# Substitution Notes on a Minibinder for a CHC2-Type Zinc Finger Domain

The target is a zinc finger CHC2-type domain-containing protein from Actinomycetota.

Target sequence: MSGRIRDTDVTYVRDNSPIDDVVGDYVQLKNAGGGQKKGLCPFHDEKTPSFHVTPSRGYFHCFGCQVGGDVIAFVMKMDHLTFTETIEKLAERIGYTLTYDESRGTSAPSGQRSRLVAANAAAAKFYQEHDIINR

Starting binder sequence: QPRELGSVDFSDVTVSLLEEEGYLKVIVQTPNGNWVFYADGRDVPAPVNDDTRVEWDPEERELTVYDRDDPDERVTLRFRQ

Modelled complex:
């Protein structure tokens, strides 16, 4: 319960939780052509199906309320779960046993910066105080 | 607790990278919608709108945002531990 789910287990659970199978537990989906499925959006009231799932790309998008994301984001929003709780739920759904790493509750942030902004047309005027990778 | 690691604006798109429960989270905000992805070793789906692409490199821990019609014009964020 405390601790971080091992990254390879998160990857396995995501890879074995196709978004259309998972969404189908909540939303009646029908084929919409082009490799997509659609149904009524569970996040807002509507009577015309505008909620789309693209299984080959692993995402959903509602053309009515403009919410989108991956299967993890979908379940987190639907069931009001944390990331860890969502992976646990998806793992149980497929019968997969998770491995947890020890918690890191004592690490202090060191003022790291991971933002890099550098582009030809966007003008490289952004500060060099962030970690910068543009090659 | 969620922690913002960085953000970048590219045209009318804002990409924010966060750490949530020790995992990476990507938020892409556009005028036509908001997208949430958990980038932990998978590609972030590229077409969040007609023009903008977002790519994730899990080995380099890099997120790249660019215009599909001008792929030499790009912005890259790199995460550190």
């Amino acid at each position: 319960m405390s601790g971080r789910i091992r990254d390879t287990d998160v990857t396995y659970v995501r890879d074995n939780s196709p978004i259309d199978d998972v969404v189908g537990d909540y939303v009646q989906l029908k084929n919409a052509g082009g490799g997509q499925k659609k149904g009524l959006c569970p996040f807002h009231d509507e009577k015309t199906p505008s909620f789309h799932v693209t299984p080959s790309r692993g995402y959903f998008h509602c053309f009515g309320c403009q919410v989108g994301g991956d299967v993890i984001a979908f379940v987190m929003k639907m069931d009001h779960l944390t990331f860890t709780e969502t992976i646990e739920k998806l793992a149980e759904r497929i019968g997969y046993t998770l491995t947890y790493d020890e918690s890191r509750g004592t690490s202090a942030p060191s003022g790291q910066r991971s933002r890099l902004v550098a582009a030809n047309a966007a003008a490289a005027k952004f500060y060099q105080e962030h970690d910068i990778i543009n090659r | 607790q969620p922690r913002e690691l960085g953000s970048v604006d590219f045209s009318d798109v804002t990409v924010s990278l966060l750490e949530e429960e020790g995992y990476l989270k990507v938020i892409v905000q556009t005028p036509n919608g908001n997208w949430v992805f958990y980038a932990d070793g998978r590609d972030v789906p590229a077409p969040v709108n007609d023009d903008t692409r977002v790519e994730w490199d899990p080995e380099e821990r890099e997120l790249t945002v660019y215009d599909r019609d001008d792929p030499d014009e790009r912005v890259t964020l790199r995460f550190r531990q």

All structures and outcomes below are computed, standing for predicted interface quality, and no experiment backs them.

## G22P + R78L

Both substitutions are made to the starting design, which is the first incumbent, meaning the best design so far. Gly22, in a binder loop, makes a backbone hydrogen bond to the target's Arg4. Arg78, on strand 7, packs against the target's Ile133.

Carrying G22P + R78L, the binder is predicted to form a far weaker interaction with the target than the incumbent, which stays in place. The mutant yields no trustworthy bound model, so its new contacts are unknown. One plausible cause is the proline ring, which adds bulk where glycine has no side chain, but the two substitutions are not separated.

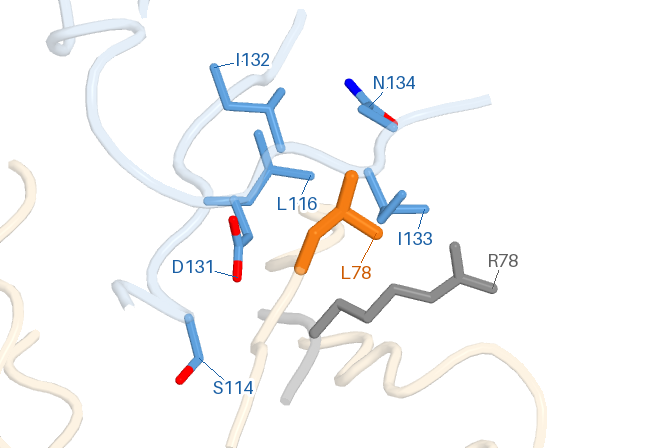
R78L laid onto the earlier design's pose, with the old side chain in gray, the new one in orange and target residues, including Ile133 and Ser114, in blue. Throughout, dashed lines are the polar contacts of just the one model drawn; only those that persist from model to model count as bonds in the text.

## Y23I + W35M

Tyr23, on strand 3, packs on the target's Arg4, Ile5 and Phe83, and its side chain hydrogen-bonds to the backbone of Ile5. Trp35, on strand 4, lies against the target's Tyr59, His61 and Gly68.

Incorporating Y23I + W35M is predicted to reduce affinity severely, and the incumbent is retained. The interface cannot be modelled with confidence. Isoleucine is greasy enough to pack, but it has neither an aromatic ring nor a polar group to replace tyrosine's hydrogen bond, which may explain part of the loss. The share due to Met35 is unresolved.

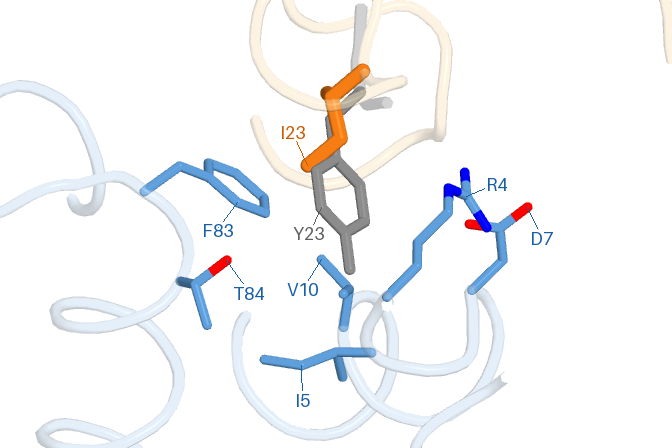
Y23I laid onto the earlier design's pose, near target residues Arg4, Ile5 and Phe83.

## V8I + E21L + R80I

Val8, on strand 1, has no steady contact with the target. Glu21, in a loop, packs on the target's Phe83 and hydrogen-bonds through its side chain to Thr84 and to the backbone of Phe83 and Thr84. Arg80, in a loop near the C-terminus, only grazes the target's Ser114.

With V8I + E21L + R80I in place, the binder is expected to bind the target far less readily, so the incumbent stands. No dependable pose is available for comparison. Leucine cannot make glutamate's side-chain hydrogen bonds, a likely contributor, though three substitutions arrive together.

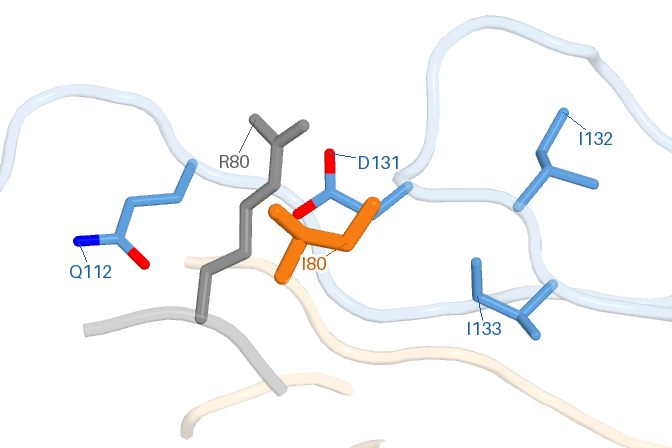
R80I laid onto the earlier design's pose, near target residues Gln112, Asp131, Ile132 and Ile133.

## E21T + R80T

The same two loop positions change again: Glu21, with its hydrogen bonds to the target's Phe83 and Thr84, and Arg80, with its slight contact at Ser114.

Carrying E21T + R80T, the binder is predicted to form a weaker interaction with the target than the incumbent, which is kept. The bound arrangement is again too uncertain to read. Threonine is polar but shorter than glutamate and uncharged, so it may not replace the lost contacts. Arg80 had little to lose, yet its effect is not isolated.

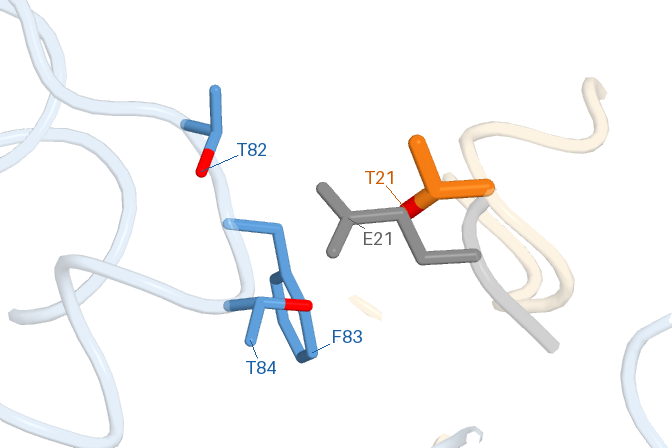
E21T near target residues Thr82, Phe83 and Thr84.

## E21D + Y23K

This mutant alters two neighbors in the contact region: Glu21, bonded to the target's Phe83 and Thr84, and Tyr23, packed on Arg4, Ile5 and Phe83.

Incorporating E21D + Y23K is predicted to cut affinity sharply, and the incumbent does not change. The model gives no reliable view of the new contacts. Lysine brings positive charge toward the target's Arg4, which is also positive, and has no aromatic ring. That is a reasonable suspicion, but aspartate, shorter than glutamate, may also contribute.

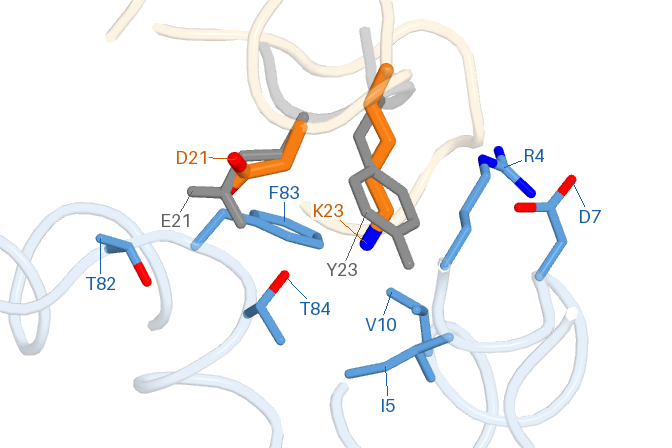
Y23K and E21D laid onto the earlier design's pose, near target residues Arg4, Ile5, Phe83 and Thr84.

## Y23N + E73S

Tyr23 again gives up its packing on the target's Arg4, Ile5 and Phe83 and its hydrogen bond to the Ile5 backbone. Glu73, in a loop, makes only a marginal contact with the target's Asn120.

With Y23N + E73S in place, the binder is expected to bind the target much less readily, leaving the incumbent as it was. The pose is not firm enough to show what replaces the old contacts. Asparagine is polar but small and non-aromatic, so lost packing is a likely factor. The substitution at 73 removes a minor contact, though its effect is not tested alone.

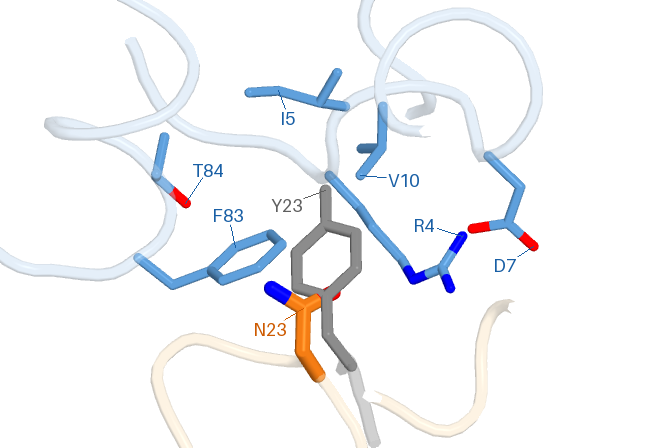
Y23N laid onto the earlier design's pose, near target residues Arg4, Ile5, Asp7 and Phe83.

## S7Q + R78W

Ser7, on strand 1, has no steady target contact. Arg78, on strand 7, packs on the target's Ile133.

Carrying S7Q + R78W, the binder is predicted to form an interaction that about matches that of the incumbent, which is not replaced. The pose shifts: Gln7 brushes the target's Val117, and Trp78 packs on Tyr127 instead of Ile133. One hydrophobic or aromatic neighbor seems to be exchanged for another, with little net effect.

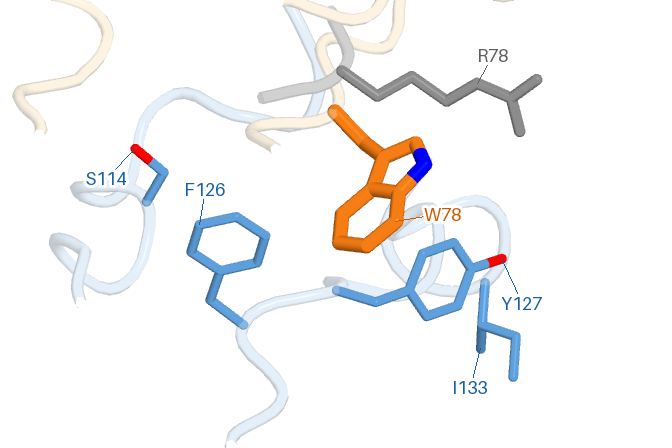
R78W near target residues Ser114, Phe126, Tyr127 and Ile133.

## D40E + R42Q

Asp40, in a binder loop, forms a salt bridge with the target's Arg14. Arg42, nearby, has no steady target contact.

Incorporating D40E + R42Q is predicted to leave affinity about the same, and the incumbent remains. In a shifted pose, Glu40 forms its salt bridge with the target's Arg4 and a backbone hydrogen bond to Arg14, but sits near the like-charged Asp7. Gln42 packs on and hydrogen-bonds to Arg14, while the binder's Gly41 gains a backbone hydrogen bond to Thr11. The gains may be offset by the acidic neighbor.

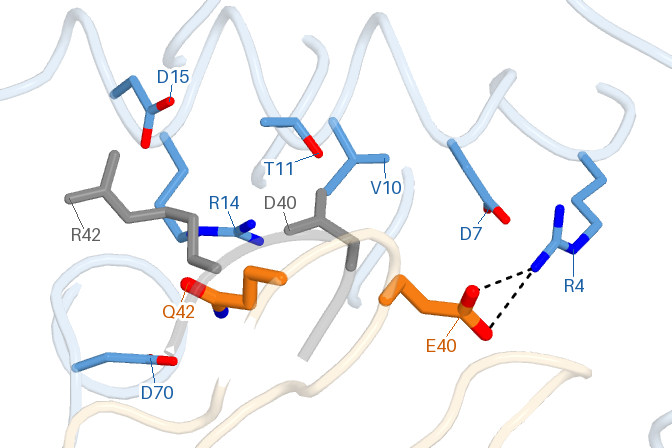
D40E and R42Q near target residues Arg4, Asp7, Thr11, Arg14 and Asp15.

## N32L + F79L

Asn32, in a loop, lightly touches the target's His61 and Gln66. Phe79, in another loop, packs on the target's Ser114.

With N32L + F79L in place, the binder is expected to bind the target more readily, and this mutant becomes the incumbent. The pose shifts. Leu32 makes a backbone hydrogen bond to His61, whereas Leu79 loses steady contact. Binder Arg53 also comes near the target's Arg57, an unhelpful pairing of like charges. The contacts do not show which substitution brings the gain, but the packing of Phe79 appears dispensable.

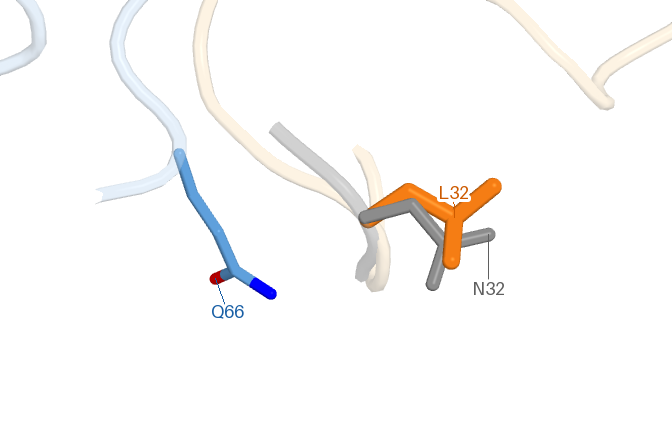
N32L, with the old binder laid onto the new pose, near target residue Gln66.

## Q1E + Y23H

Gln1, at the start of the binder, has no steady target contact. Tyr23 still packs on the target's Arg4, Ile5 and Phe83 and hydrogen-bonds to the Ile5 backbone.

Carrying Q1E + Y23H, the binder is predicted to form an interaction roughly equal to that of the incumbent, which is retained. Glu1 remains out of contact. His23 keeps the packing on Arg4 and Phe83 and the hydrogen bond to the Ile5 backbone, and adds one to Asp7. Leu32 loses its backbone hydrogen bond to His61. Histidine's combination of aromatic ring and polar atoms plausibly lets it stand in for tyrosine.

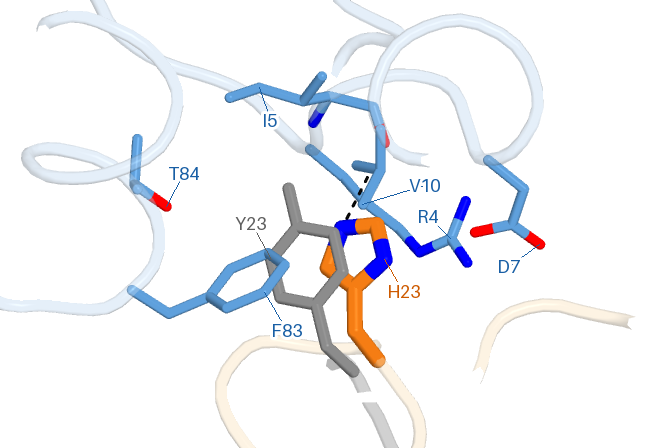
Y23H near target residues Arg4, Ile5, Asp7 and Phe83.

## L18Y + N34P + R80P

Leu18, on strand 2, and Arg80 have no steady target contact. Asn34, on strand 4, pairs with the target through backbone hydrogen bonds to Gln66 and Gly68.

Incorporating L18Y + N34P + R80P is predicted to reduce affinity, and the incumbent holds. Pro34 keeps the backbone bond to Gly68 but loses the one to Gln66. Elsewhere, Glu21 loses its side-chain bond to the Thr84 backbone. Tyr18 and Pro80 touch nothing steadily. Fewer hydrogen bonds may account for the decline, although no single substitution can be blamed.

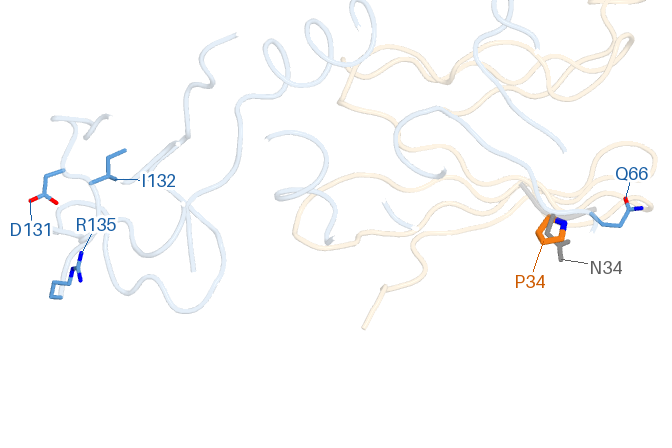
N34P near target residues Gln66, Asp131, Ile132 and Arg135.

## L18Y + N34P + W35M

Two of the preceding substitutions return on the same incumbent, now with W35M in place of R80P. Leu18 is out of contact, Asn34 pairs with the target's Gln66 and Gly68, and Trp35 packs on His61 and Gly68.

With L18Y + N34P + W35M in place, the binder is expected to bind the target more readily, and it becomes the new incumbent. Pro34 again keeps only the Gly68 bond, and Tyr18 stays out of contact. Met35 packs on the target's Tyr59, His61 and Gly68, and binder Asp40 newly packs on Thr11. Methionine's flexible, nonpolar side chain may suit this surface, though the comparison with the previous mutant also involves the absence of R80P.

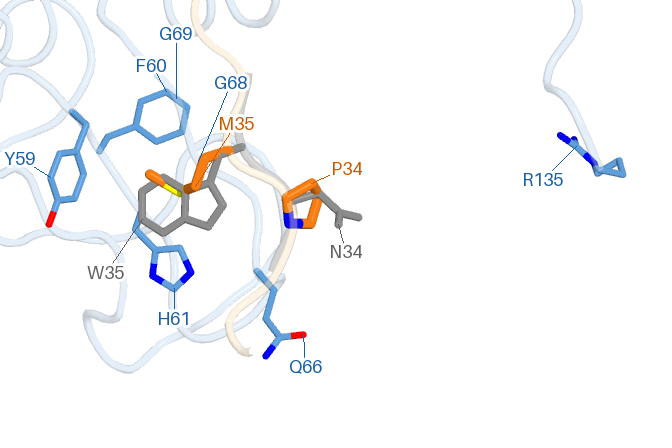
W35M and N34P near target residues Tyr59, His61, Gln66 and Gly68.

## Y23F + D50Q

Tyr23 holds its familiar place against the target's Arg4, Ile5 and Phe83, bonded to the Ile5 backbone. Asp50, in a loop, forms a salt bridge with the target's Arg57.

Carrying Y23F + D50Q, the binder is predicted to form a far weaker interaction with the target than the incumbent, which is left unchanged. No confident model shows the new contacts. Phenylalanine preserves the ring but not the hydroxyl, so the missing hydrogen bond may matter. Glutamine's lack of charge opposite Arg57 is a second, unseparated possibility.

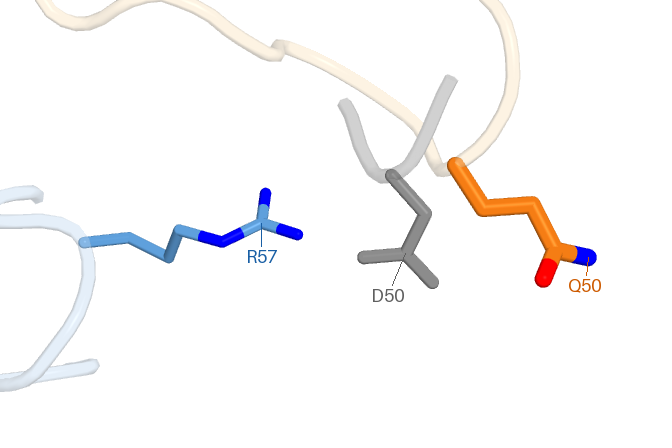
D50Q laid onto the earlier design's pose, near target residue Arg57.

## E21D + G22W

Glu21 now packs on the target's Thr82 and Phe83 and hydrogen-bonds to Phe83 and Thr84. Next to it, Gly22 makes its backbone hydrogen bond to Arg4.

Incorporating E21D + G22W is predicted to lower affinity greatly, and the incumbent persists. The resulting pose is too doubtful to interpret. Tryptophan places a large side chain where glycine has none, a probable source of crowding, but the shorter Asp21 may share the responsibility.

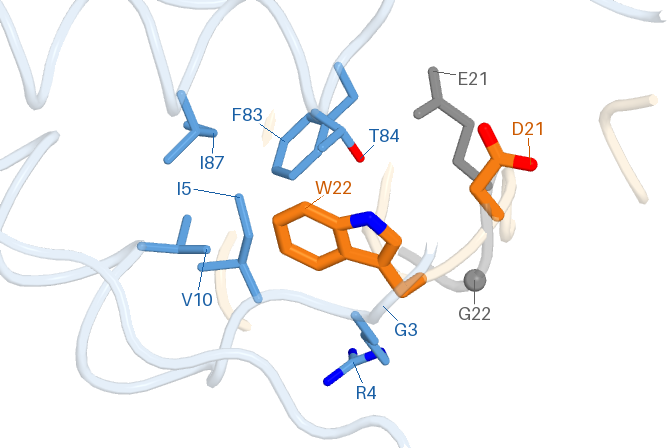
G22W and E21D laid onto the earlier design's pose, near target residues Arg4, Ile5, Phe83 and Thr84.

## P34F + Y38F

Pro34 makes one backbone hydrogen bond to the target's Gly68. Tyr38, also on strand 4, packs on Ile72, Ala73, Met76 and Phe83, and its backbone bonds to Arg14 and Asp70.

With P34F + Y38F in place, the binder is expected to bind the target far less readily, so the incumbent is not displaced. In the shifted pose, Phe34 bonds through its backbone to both Gln66 and Gly68, while Phe38 keeps its backbone bonds and loses only the packing on Ala73. These contacts do not explain so large a drop.

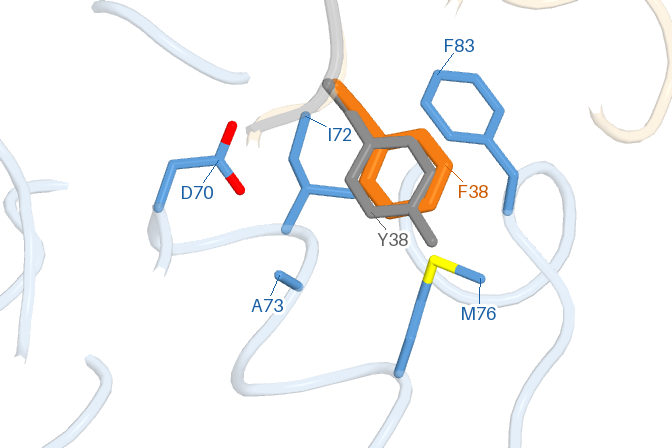
Y38F, with the old binder laid onto the new pose, near target residues Ile72, Ala73, Met76 and Phe83.

## E21R + L32V + P47V

Glu21 contacts the target's Thr82, Phe83 and Thr84. Leu32 makes a backbone hydrogen bond to His61, and Pro47, in a loop, packs on Tyr59.

Carrying E21R + L32V + P47V, the binder is predicted to form a much weaker interaction with the target than the incumbent, which remains. Arg21 and Val47 lose steady contact, whereas Val32 keeps its backbone bond and also packs on His61. The losses at 21 and 47 are the likelier causes, with arginine reversing glutamate's charge, but their shares are unknown.

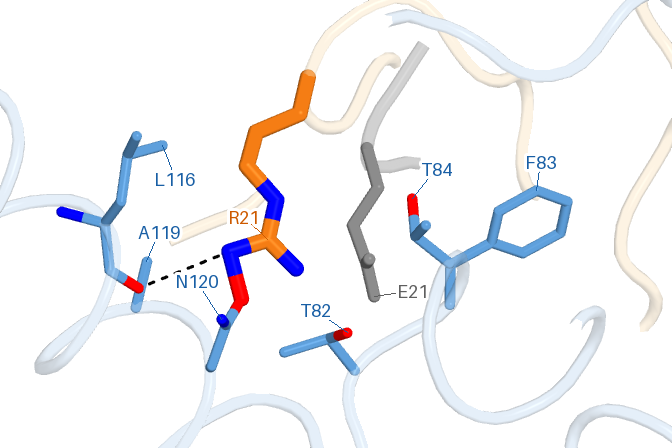
E21R near target residues Thr82, Phe83, Thr84 and Asn120.

## E20V + R80P

Glu20, on strand 2, barely reaches the target's Met76. Arg80 has no steady target contact.

Incorporating E20V + R80P is predicted to boost affinity, and this mutant becomes the incumbent. The pose shifts, with Val20 just touching the target's Phe83 and Pro80 still free of contact. A nonpolar side chain may be more at ease than a charged one beside Phe83, but so light a contact hardly explains the gain.

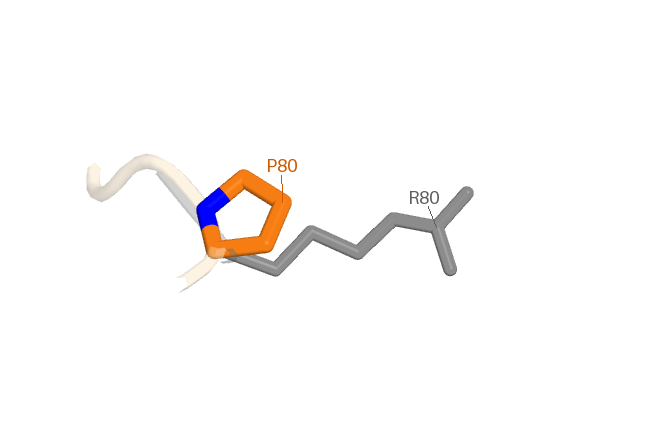
R80P, with no target residue close enough to be drawn.

## V44E + D50E

Val44, in a loop, has no steady target contact. Asp50 forms a salt bridge with the target's Arg57.

With V44E + D50E in place, the binder is expected to bind the target more readily, and it takes over as the incumbent. Neither new glutamate makes steady contact, so the Arg57 salt bridge is gone. In the shifted pose, Asp40 exchanges its salt bridge with Arg14 for one with Arg4, gains a backbone hydrogen bond to Arg14 and sits near the like-charged Asp7. Binder Arg42 loses its salt bridge with Asp15. The contacts do not account for the improvement.

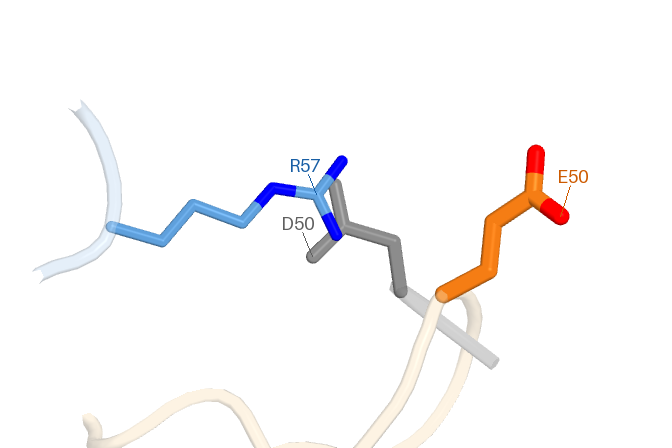
D50E, with the old binder laid onto the new pose, near target residue Arg57.

## Q1E + Y23I + P45R

Gln1 and Pro45, both in loops, have no steady target contact. Tyr23 packs on the target's Arg4 and Phe83 and hydrogen-bonds to the Ile5 backbone.

Carrying Q1E + Y23I + P45R, the binder is predicted to form a far weaker interaction with the target than the incumbent, which is not replaced. No secure pose emerges. Isoleucine again lacks tyrosine's ring and hydrogen-bonding group, the most plausible reason, though P45R is not tested separately.

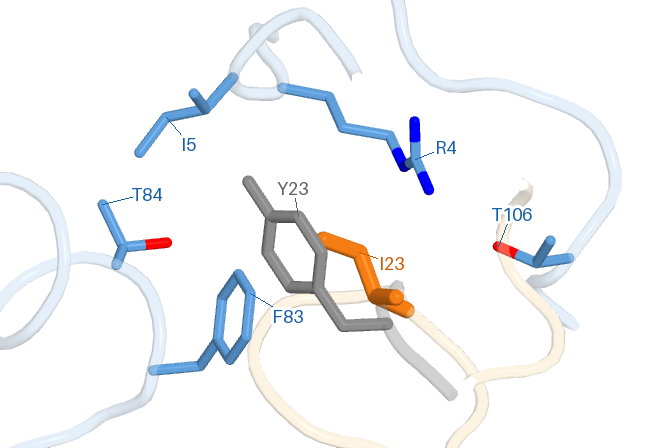
Y23I laid onto the earlier design's pose, near target residues Arg4, Ile5, Phe83 and Thr84.

## Final Design

The overall best is the V44E + D50E mutant, which also carries L18Y, E20V, N32L, N34P, W35M, F79L and R80P. Its predicted interaction is far stronger than that of the starting design.

Final binder sequence: QPRELGSVDFSDVTVSLYEVEGYLKVIVQTPLGPMVFYADGRDEPAPVNEDTRVEWDPEERELTVYDRDDPDERVTLRLPQ

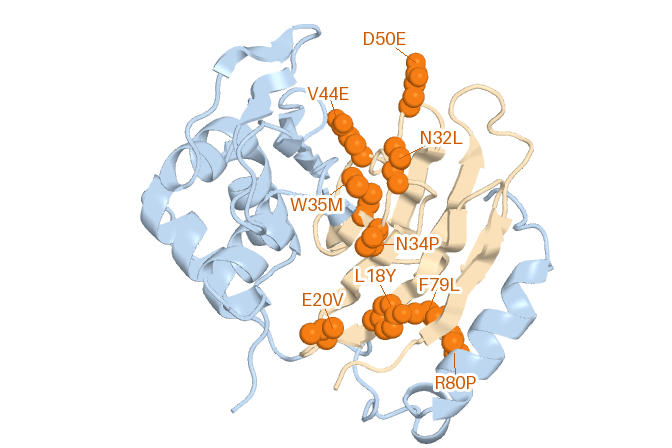
The whole final complex, with the target in pale blue, the binder in pale orange and the side chains that differ from the start as orange spheres.

## What This Target Wants from a Binder

The predictions favor an aromatic side chain with a polar group at position 23, facing the target's Arg4, Ile5 and Phe83. Tyrosine serves well, and histidine appears in a mutant that holds level. Isoleucine, lysine, asparagine and phenylalanine all occur in much weaker predicted binders, always with other substitutions.

Next to it, glutamate is the safest choice at 21: every mutant that replaces it is predicted to do worse, though never with that change alone. In the final model it packs only on Thr82, so its hydrogen bonds are not indispensable. Gly22 is best left without a side chain, since both proline and tryptophan accompany large predicted losses.

Strand 4 supplies the central pairing, with backbone bonds from positions 34, 36 and 38 to the target's Gly68, Asp70 and Arg14. Proline is tolerated at 34 despite costing the Gln66 bond, and methionine works at 35 against Tyr59 and Gly68. Tyr38 should be kept as a precaution, since its one replacement came with P34F. An acidic residue at 40 suits the target's Arg4 and Arg14, although Asp7 lies close by.

The edges are more forgiving: steady contacts at 78 and 79 can change or vanish without a predicted penalty in the mutants concerned. Binder Arg53 and Arg68 lie near the target's Arg57, a pairing of like charges that general chemistry advises against, though neither position has been varied here.